Shaping an antibody to a helical patch of an EthD domain-containing protein

The site poses a problem of mixed chemistry. It is almost entirely helical, and its lysines, arginine and acids lie among proline, alanine, valine and methionine, so an antibody has to accommodate charged groups and nonpolar surface side by side. Every structure and binding effect described here is computed, and none is measured.

The target is an EthD domain-containing protein from leotiomyceta: MESQQLLALTICGYKKSDISEEDYRHYMTKVHAPLVAGLMEKYGFVSWNMTHNTSATRPEMAKLYDPQFANVADYDAIVQIVFKDVDDFVRMKADPHFMKSVTPDHEKFADTKRSKYVTHLREE

The starting design is an antibody Fv: VH: EVQLQQSGGELAKPGASVKMSCKSSGYTYTDYLVHWAKQAAGAGLEWIGYIMMENGYTAYNAAFKGKATLAADKSSSTAYMAAAALTSEDSAVYYCARDDQNDDVYWGQGTTLTVSS VL: DVLMTQAPLTLPVSLGDQASISCRSSQALEDVNGVTYLEWYLQKPGQSPALLIYKVSDRASGVPDRFSGSGSGTDFTLKISRVEAEDLGVYYCFQESVDYSTFGGGTKLEIK

Predicted complex (target, then binder):
Amino acid sequence: MESQQLLALTICGYKKSDISEEDYRHYMTKVHAPLVAGLMEKYGFVSWNMTHNTSATRPEMAKLYDPQFANVADYDAIVQIVFKDVDDFVRMKADPHFMKSVTPDHEKFADTKRSKYVTHLREE
Amino acid sequence: EVQLQQSGGELAKPGASVKMSCKSSGYTYTDYLVHWAKQAAGAGLEWIGYIMMENGYTAYNAAFKGKATLAADKSSSTAYMAAAALTSEDSAVYYCARDDQNDDVYWGQGTTLTVSS
Amino acid sequence: DVLMTQAPLTLPVSLGDQASISCRSSQALEDVNGVTYLEWYLQKPGQSPALLIYKVSDRASGVPDRFSGSGSGTDFTLKISRVEAEDLGVYYCFQESVDYSTFGGGTKLEIK
């Protein structure tokens, strides 16, 4: 059995201003995620997850108050994608389905101009 | 308006190599595929492969592996196809096609390759 | 490898007729994401191919509504409700759902 160092892409995203929080979450979980799920499996991605900041959860952050938590982030959603090799992501991006259906679908729910991205080493 | 300009016709002897180009004009994203297709005289279209301009990834029809090599220069929005060890069976019109987001597809005018002794 | 078989190979028509062109694949064209990337192209004499239909049934920009595509699984059809002179040429189906991409053998639409 071999341990393999993993990489993660973290996407910090914002909803479009003209849709509701509920429609954003519904679209991401029930429409957009299924468009991508087959590709994640096809290219051997290890895992991925999605979390949302909502009007219900943002007040919970205030209850966790501690001076060290003063700089609260305002992202609407965080997606983390875990893979063994950046080349797996490169191949997925070149799949016709990603280019034709996944990429344009982002414009239906996301304010892509505000998104922030980091690729980082995943510690086990 | 997206337009594709392919390089001029080629004459080659058997055993030679050729490299042809496909330049996309205008401001463009590099997040698109360029397909290549072969059409011998009197024949149908045959898919050769594609290259993803943004990252250089290539995929090939098994029949063209070892015959065709695809490359891209995204700074000039130009895709290339090279073919080696030419025979008379390689004589054809070669097309490039830019395959964009939202299922937009644009074709070049074709490059005629003639391989003869 | 996915084999794409078109029928008929030649389709003679009179102007104003309805035309129907078949494309059959050797395996189902739903990709791993449940989408069928099946396209139709027209190559007019002396010209490069041009996109007519994508995703089985969606018309490309500027394509008249007399062109319609349908089908699923392994069987796909292009219909032209009223053939005009500018519709003459060779029609190709093209798939990019499974095992990369494949053209059909072509169907020549010509005047009877």
């Amino acid at each position: 059995m071999e341990s393999q160092q993993l990489l993660a892409l973290t996407i910090c995203g914002y909803k479009k201003s003209d849709i509701s929080e509920e429609d954003y979450r519904h679209y991401m979980t029930k429409v957009h995620a299924p468009l991508v799920a087959g590709l994640m499996e096809k290219y051997g991605f290890v895992s991925w997850n999605m979390t949302h900041n909502t009007s219900a959860t943002r007040p919970e952050m205030a209850k966790l108050y501690d001076p060290q938590f003063a700089n609260v982030a305002d992202y609407d959603a965080i997606v983390q994608i875990v893979f063994k090799d950046v080349d797996d992501f490169v191949r997925m991006k070149a799949d016709p389905h990603f280019m034709k259906s996944v990429t344009p679908d982002h414009e239906k729910f996301a304010d892509t101009k505000r998104s922030k991205y980091v690729t980082h080493l995943r510690e086990e | 308006e997206v337009q594709l300009q392919q390089s001029g016709g080629e004459l080659a002897k058997p055993g030679a190599s050729v490299k042809m180009s496909c330049k996309s004009s205008g401001y463009t994203y590099t997040d698109y595929l360029v397909h290549w297709a072969k059409q011998a005289a009197g024949a149908g279209l045959e898919w050769i492969g594609y290259i993803m301009m943004e990252n250089g990834y290539t995929a090939y029809n098994a029949a063209f592996k070892g015959k065709a090599t695809l490359a891209a220069d995204k700074s000039s929005s130009t895709a290339y196809m090279a073919a080696a060890a030419l025979t008379s069976e390689d004589s054809a019109v070669y097309y490039c096609a830019r395959d964009d987001q939202n299922d937009d597809v644009y074709w070049g005018q074709g490059t005629t390759l003639t391989v003869s002794s | 490898d996915v084999l794409m078989t078109q029928a008929p190979l030649t389709l003679p028509v009179s102007l104003g007729d309805q035309a129907s062109i078949s494309c059959r694949s050797s395996q189902a064209l739903e990709d791993v994401n449940g989408v069928t990337y099946l396209e139709w192209y027209l190559q007019k004499p002396g010209q490069s191919p041009a996109l007519l239909i994508y995703k089985v049934s969606d018309r490309a920009s500027g394509v008249p509504d007399r062109f319609s595509g349908s089908g699923s699984g392994t069987d796909f059809t292009l219909k032209i409700s009223r053939v005009e002179a500018e519709d003459l040429g060779v029609y190709y189906c093209f798939q990019e759902s499974v095992d990369y991409s494949t053209f059909g053998g072509g169907t020549k639409l010509e005047i009877k």

Residues are numbered sequentially along each chain, not by an antibody numbering scheme. At the start, heavy-chain CDR-H2 lies against target V90, R91 and A94, light-chain CDR-L1 covers target H97, and acids from both chains gather around target K100. Each round mutates the best design so far and is compared with it.

Round 1 makes heavy-chain M52T+N55D in CDR-H2. M52 rests on target A94, while N55 lies against target V90 and hydrogen-bonds to its backbone. The predicted affinity class is severely compromised, and the pair is dropped. The variant has no reliable pose, so its contacts are unknown. Threonine may be too short to cover the alanine, and aspartate cannot donate a hydrogen bond as asparagine can, but the two effects cannot be separated.

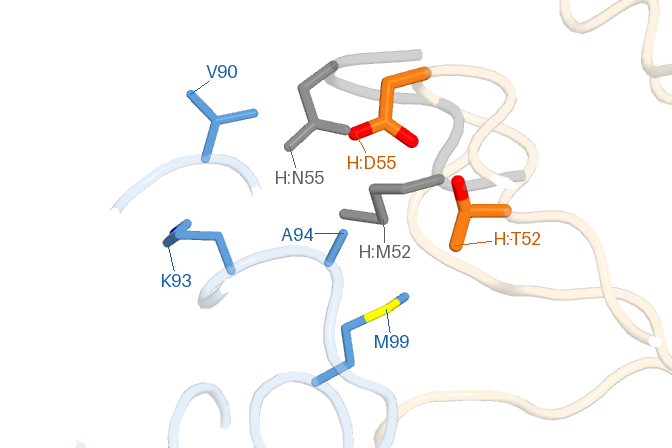
Heavy-chain M52T+N55D near target V90, K93, A94 and M99, with old side chains in gray, new ones in orange and target residues in blue. Only one of the repeated predictions is pictured each time, with dashes for its possible hydrogen bonds; the text counts only contacts that most of the models share.

Round 2 makes heavy-chain Y50E, replacing a CDR-H2 tyrosine that hydrogen-bonds to the backbone of target A94. The variant is annotated as affinity-lowering in the prediction and is set aside. Its placement is uncertain. Plausibly, a negative charge is unwelcome beside backbone carbonyls and target D95.

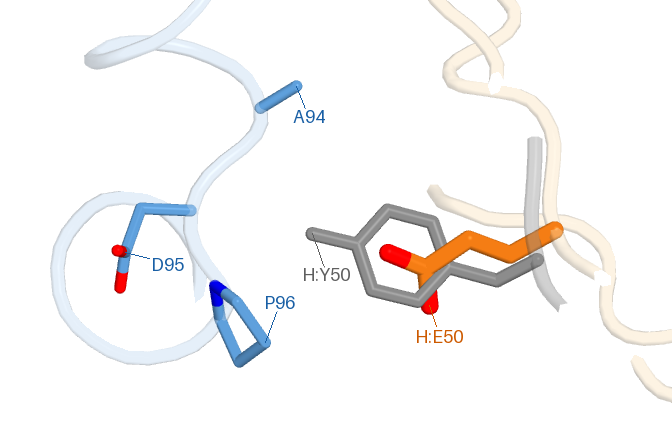
Heavy-chain Y50E with target A94, D95 and P96.

Round 3 makes heavy-chain Y57Q, also in CDR-H2, where the ring lies across target R91 and A94. My guess from the modelling is that Y57Q weakens binding greatly, so the starting design stays. No trustworthy pose emerges. An aromatic face suits both an arginine side chain and an alanine methyl, and a narrow, flexible glutamine probably cannot replace it.

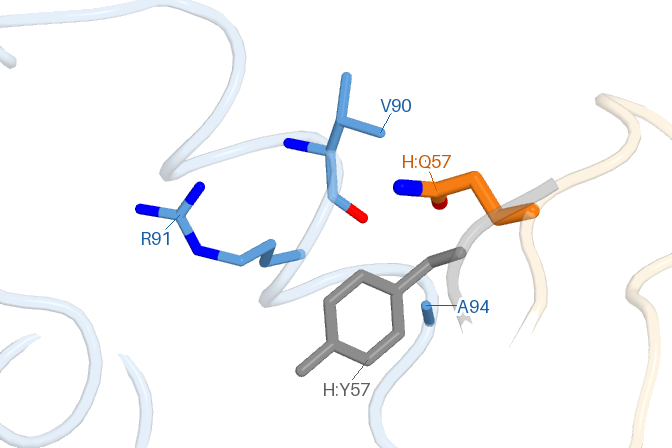
Heavy-chain Y57Q with target V90, R91 and A94.

Round 4 makes heavy-chain L33Q+Y50L. L33, in CDR-H1, sits against target P96 and M99, and Y50 has its hydrogen bond to the target A94 backbone. Basically, the pair pushes predicted binding upward, and it becomes the best design so far. Q33 now bonds to the A94 backbone and still touches M99, while L50 has no lasting contact. The backbone of heavy-chain D100 and N102 gains hydrogen bonds to target K100, though light-chain E39 loses its salt bridge there and heavy-chain N55 loses its bond to target V90. Glutamine may be taking over the tyrosine's job, but neither mutation can be credited alone.

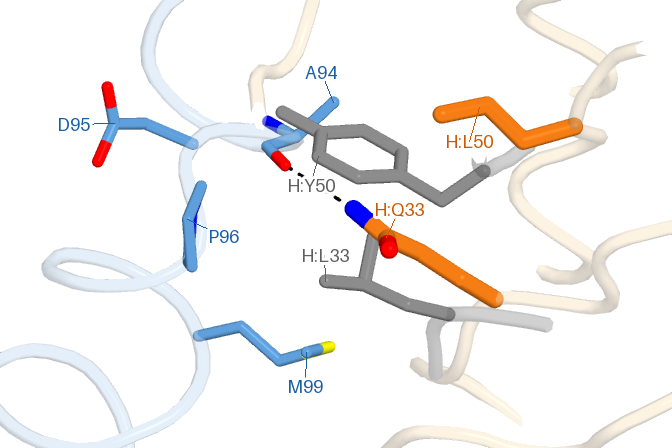
Heavy-chain L33Q+Y50L with target A94, D95, P96 and M99.

Round 5 makes light-chain Y37F in CDR-L1. The tyrosine contacts target P96, H97 and K100, but at this stage makes no hydrogen bond to the target. The predicted affinity class is improved, and F37 is carried forward. Phenylalanine keeps the same neighbours, while light-chain V35 replaces N33 against target H97 and heavy-chain M52 reaches target M99. The likely lesson is that the ring does the work, and an unpartnered hydroxyl costs something to remove from water.

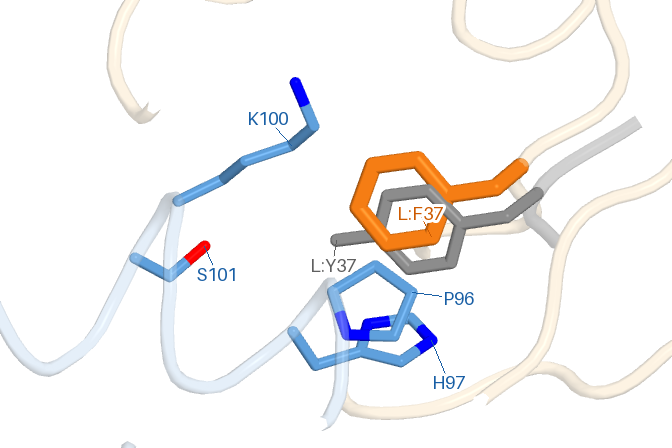
Light-chain Y37F with target P96, H97, K100 and S101.

Round 6 combines heavy-chain D99E with light-chain E30R+F37I. D99, in CDR-H3, forms a salt bridge with target K100. E30, in CDR-L1, forms one with target K42 but also lies near the like-charged target D95, and F37 covers target P96, H97 and K100. The model annotates this variant as strongly affinity-lowering, and it is discarded. The antibody adopts a different pose, in which E99 only grazes target H97, R30 lies on target A94 and bonds to its backbone, and I37 retains just P96. Losing the ring and the salt bridges together may be what dislodges it.

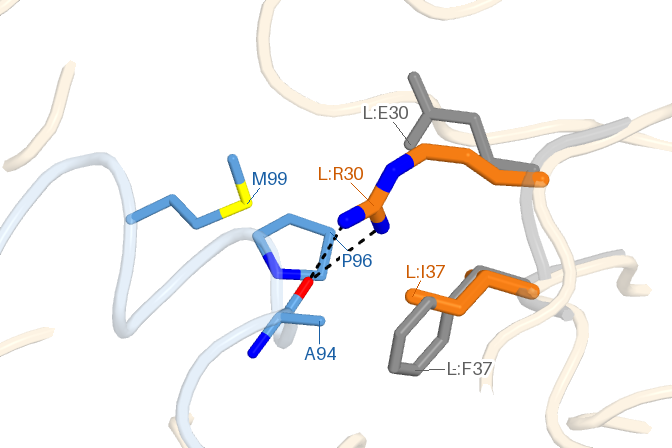
Light-chain E30R+F37I with target A94, P96 and M99, the old binder superimposed on the new pose.

Round 7 makes heavy-chain N55F, where the asparagine now only brushes target V90 and K93. Going by the prediction, N55F weakens binding, and N55 stays. The ring does settle against K93, and light-chain E96 gains a salt bridge to target K100. However, heavy-chain D100 loses its backbone bond to K100 and light-chain E30 loses its bridge to target K42. The added bulk seems to shift the interface at a net cost.

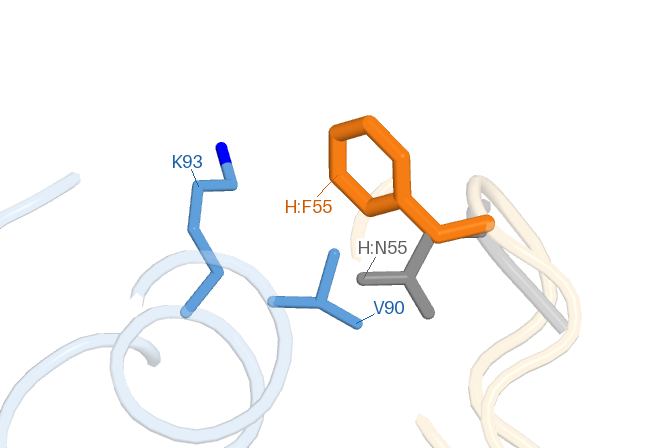
Heavy-chain N55F with target V90 and K93.

Round 8 makes heavy-chain Q33Y+L50Y+D103N. Q33 bonds to the target A94 backbone and touches target M99, L50 has no lasting contact, and D103 in CDR-H3 hardly reaches target K100. Together they push computed binding upward, and all three are kept. Y33 hydrogen-bonds to the backbone of target A94 and D95 while lying against A94 and M99. The restored Y50 only skims A94, and N103 both contacts and hydrogen-bonds to K100, which also gains a bridge from light-chain E96. Tyrosine plausibly suits position 33 by offering a donor and a broad nonpolar face at once, although its share of the gain is not isolated.

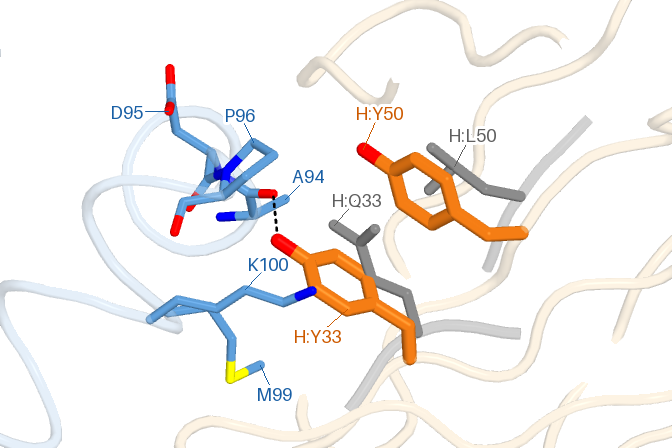
Heavy-chain Q33Y+L50Y with target A94, D95, P96, M99 and K100.

Round 9 makes light-chain E96L in CDR-L3. The glutamate touches target P96 and forms a salt bridge with target K100. The predicted affinity class is essentially unaltered, so E96 remains. Leucine keeps the proline contact and gives up the bridge, while heavy-chain D100 regains its backbone bond to K100. With other partners available to the lysine, this particular bridge appears dispensable.

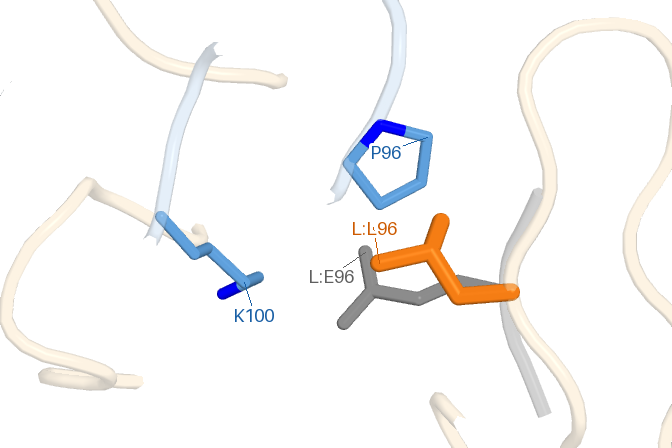
Light-chain E96L with target P96 and K100.

Round 10 makes light-chain N33S in CDR-L1. The asparagine hydrogen-bonds to the backbone of target L35 and touches target H97. The variant is annotated as affinity-preserving in the model and is not adopted. Serine makes only glancing contact with target P34 and L35, so the asparagine's bond is probably worth little, perhaps because water can replace it.

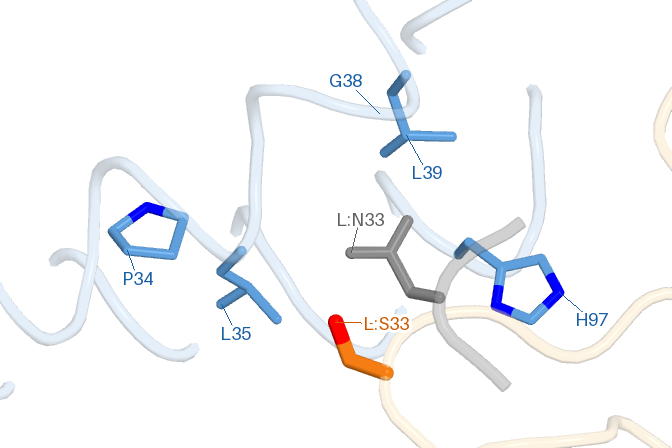
Light-chain N33S with target P34, L35, G38, L39 and H97.

Round 11 makes heavy-chain Y33L+Y50I+Q101D. Y33 bonds to the backbone of target A94 and D95 and covers A94 and M99, Y50 skims A94, and Q101 in CDR-H3 rests on target M99 and P104. My reading of the prediction is that the set weakens binding sharply, and it is rejected. L33 and D101 touch only M99, I50 makes no steady contact, and heavy-chain N103 loses its bond to target K100. Neither position 33 nor 50 can now donate to the A94 backbone, which is one likely cause, and a charge against the methionine may be another.

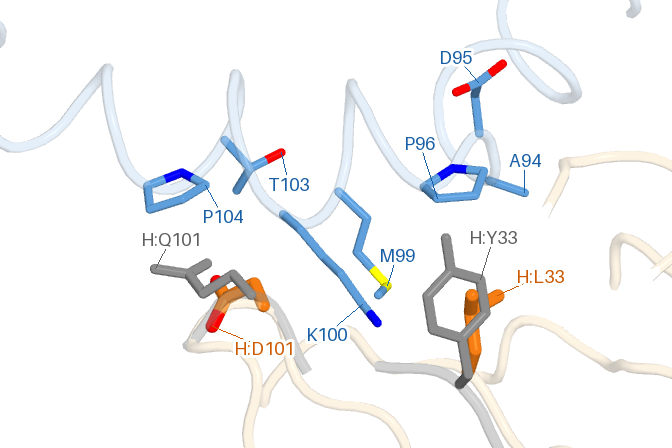
Heavy-chain Y33L+Q101D with target A94, D95, P96, M99, K100, T103 and P104.

Round 12 makes heavy-chain E54F, at a CDR-H2 position with no persistent target contact. Basically, E54F pushes modelled binding upward, and it joins the best design so far. The phenylalanine makes no persistent contact either, so the contacts do not explain the gain. An indirect effect on loop shape or charge is possible.

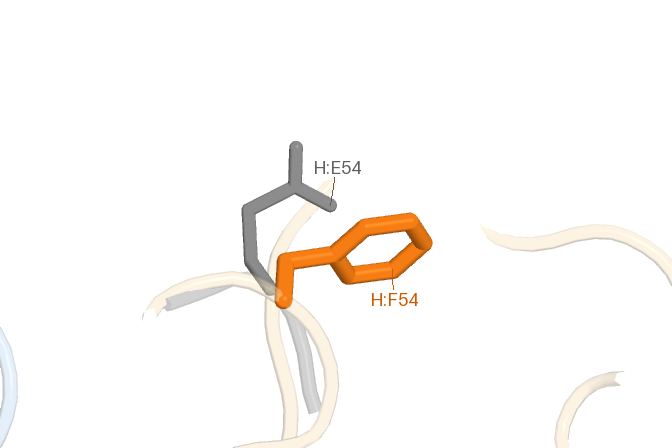
Heavy-chain E54F, with no target residue near enough to be drawn.

Round 13 combines heavy-chain Y57I with light-chain D31Q+V35A. Y57 now lies against target V90, R91 and A94 and hydrogen-bonds to R91, whereas the two CDR-L1 residues scarcely meet target H97. The predicted affinity class is heavily compromised, and the set is dropped. There is no dependable pose to inspect. Loss of the tyrosine is the leading suspect, given round 3, though the light-chain mutations may contribute.

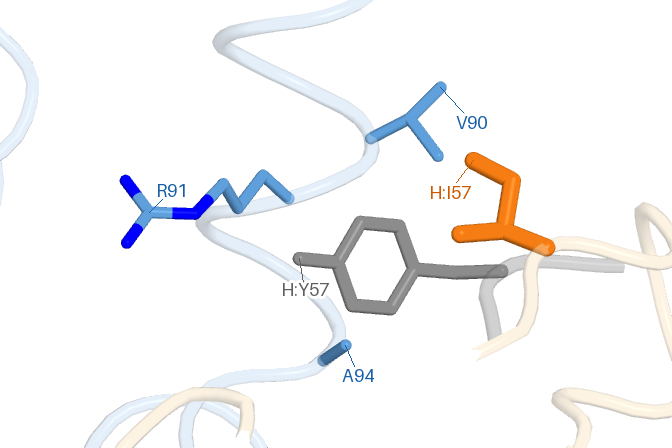
Heavy-chain Y57I with target V90, R91 and A94, the variant superimposed on the earlier design's pose.

Round 14 combines heavy-chain M52Y with light-chain K55Q+D99E. M52 rests on target A94, K55 in CDR-L2 grazes target K100, and D99 in CDR-L3 forms a salt bridge with target R91. The variant is annotated as markedly affinity-lowering by the computation and is not kept. Y52 spreads over target K93, A94 and M99, but Q55 and E99 hold no steady contact, and heavy-chain Y57 loses its bond to R91. The wider footprint at position 52 apparently does not make up for disturbing the arginine's partners.

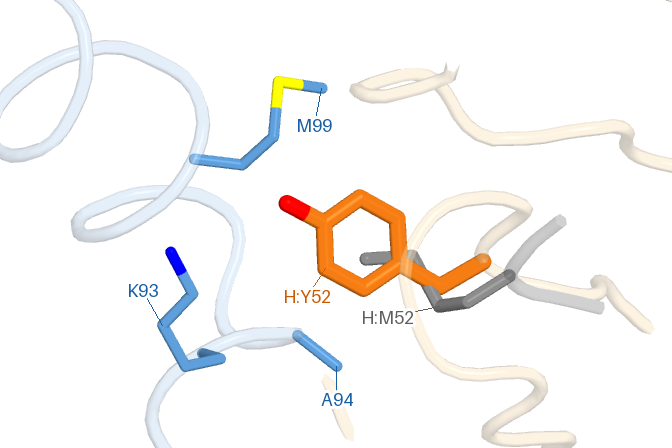
Heavy-chain M52Y with target K93, A94 and M99.

Round 15 makes light-chain N33S again, now with heavy-chain F54 present. The asparagine lies on target L35 and bonds to its backbone. My guess from the model is that N33S leaves binding about unchanged, and N33 stays. Serine hardly reaches L35, again suggesting that this contact carries little weight.

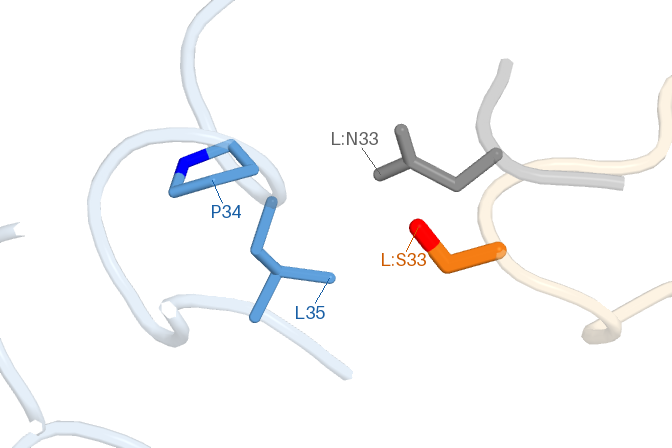
Light-chain N33S with target P34 and L35.

Round 16 combines heavy-chain Y33Q+M52V with light-chain F37Y. Y33 bonds to the target A94 backbone and covers A94 and M99, M52 also rests on A94, and F37 contacts target P96, H97 and K100. The combination pushes predicted binding steeply downward and is discarded. No pose can be trusted. Q33 and Y37 both appear in earlier workable designs, which casts suspicion on the short valine, but each reversion also undoes all or part of a favorable round.

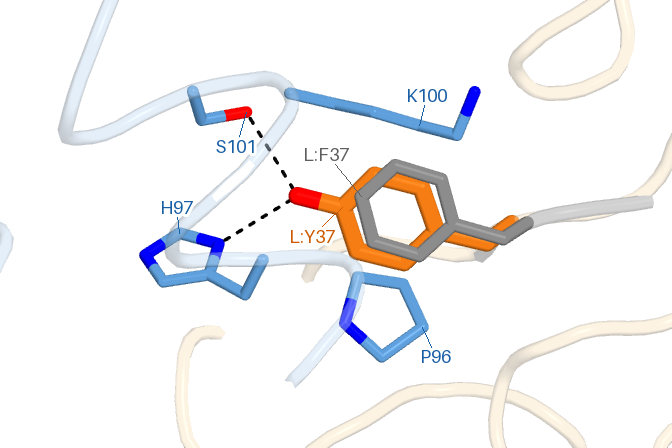
Light-chain F37Y with target P96, H97, K100 and S101.

The best design overall is the one from round 12, which differs from the start by heavy-chain L33Y+E54F+D103N and light-chain Y37F. It is predicted to bind far better than the starting design, and its interface is modelled with confidence.

Its sequence is: VH: EVQLQQSGGELAKPGASVKMSCKSSGYTYTDYYVHWAKQAAGAGLEWIGYIMMFNGYTAYNAAFKGKATLAADKSSSTAYMAAAALTSEDSAVYYCARDDQNNDVYWGQGTTLTVSS VL: DVLMTQAPLTLPVSLGDQASISCRSSQALEDVNGVTFLEWYLQKPGQSPALLIYKVSDRASGVPDRFSGSGSGTDFTLKISRVEAEDLGVYYCFQESVDYSTFGGGTKLEIK

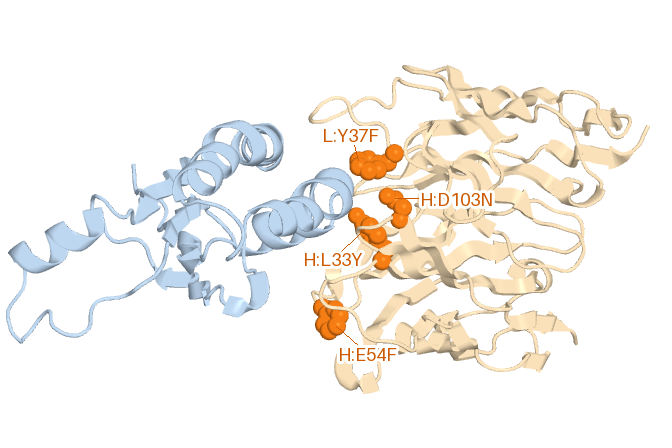
The whole final complex, with the target in pale blue, the binder in pale orange and side chains that differ from the start as orange spheres.

For this target, the predictions favor aromatic rings along the stretch from V90 to K100, with polar groups placed where they have a partner. Heavy-chain Y57 covers target V90, R91 and A94, and has direct support from a single mutation. Light-chain position 37 does best with a hydroxyl-free ring against target P96, H97 and K100. Heavy-chain position 33 favors a side chain that donates to the target A94 backbone while covering M99, and position 52 favors keeping methionine on A94, though both inferences rest on combined mutations. Target K100 is met by heavy-chain D99 and N103 and light-chain E39 and E96, and target R91 by light-chain D99. Heavy-chain F54 is favored for reasons the contacts do not reveal, while light-chain positions 33 and 96 tolerate the substitutions tried.

The predictions argue against removing the ring at heavy-chain 57, placing an acid at heavy-chain 50 or adding a bulky ring at heavy-chain 55. More tentatively, they disfavor short branched residues at heavy-chain 52, and lengthening either chain's D99 to glutamate, which keeps the charge but loses the salt bridge in both variants that carry it.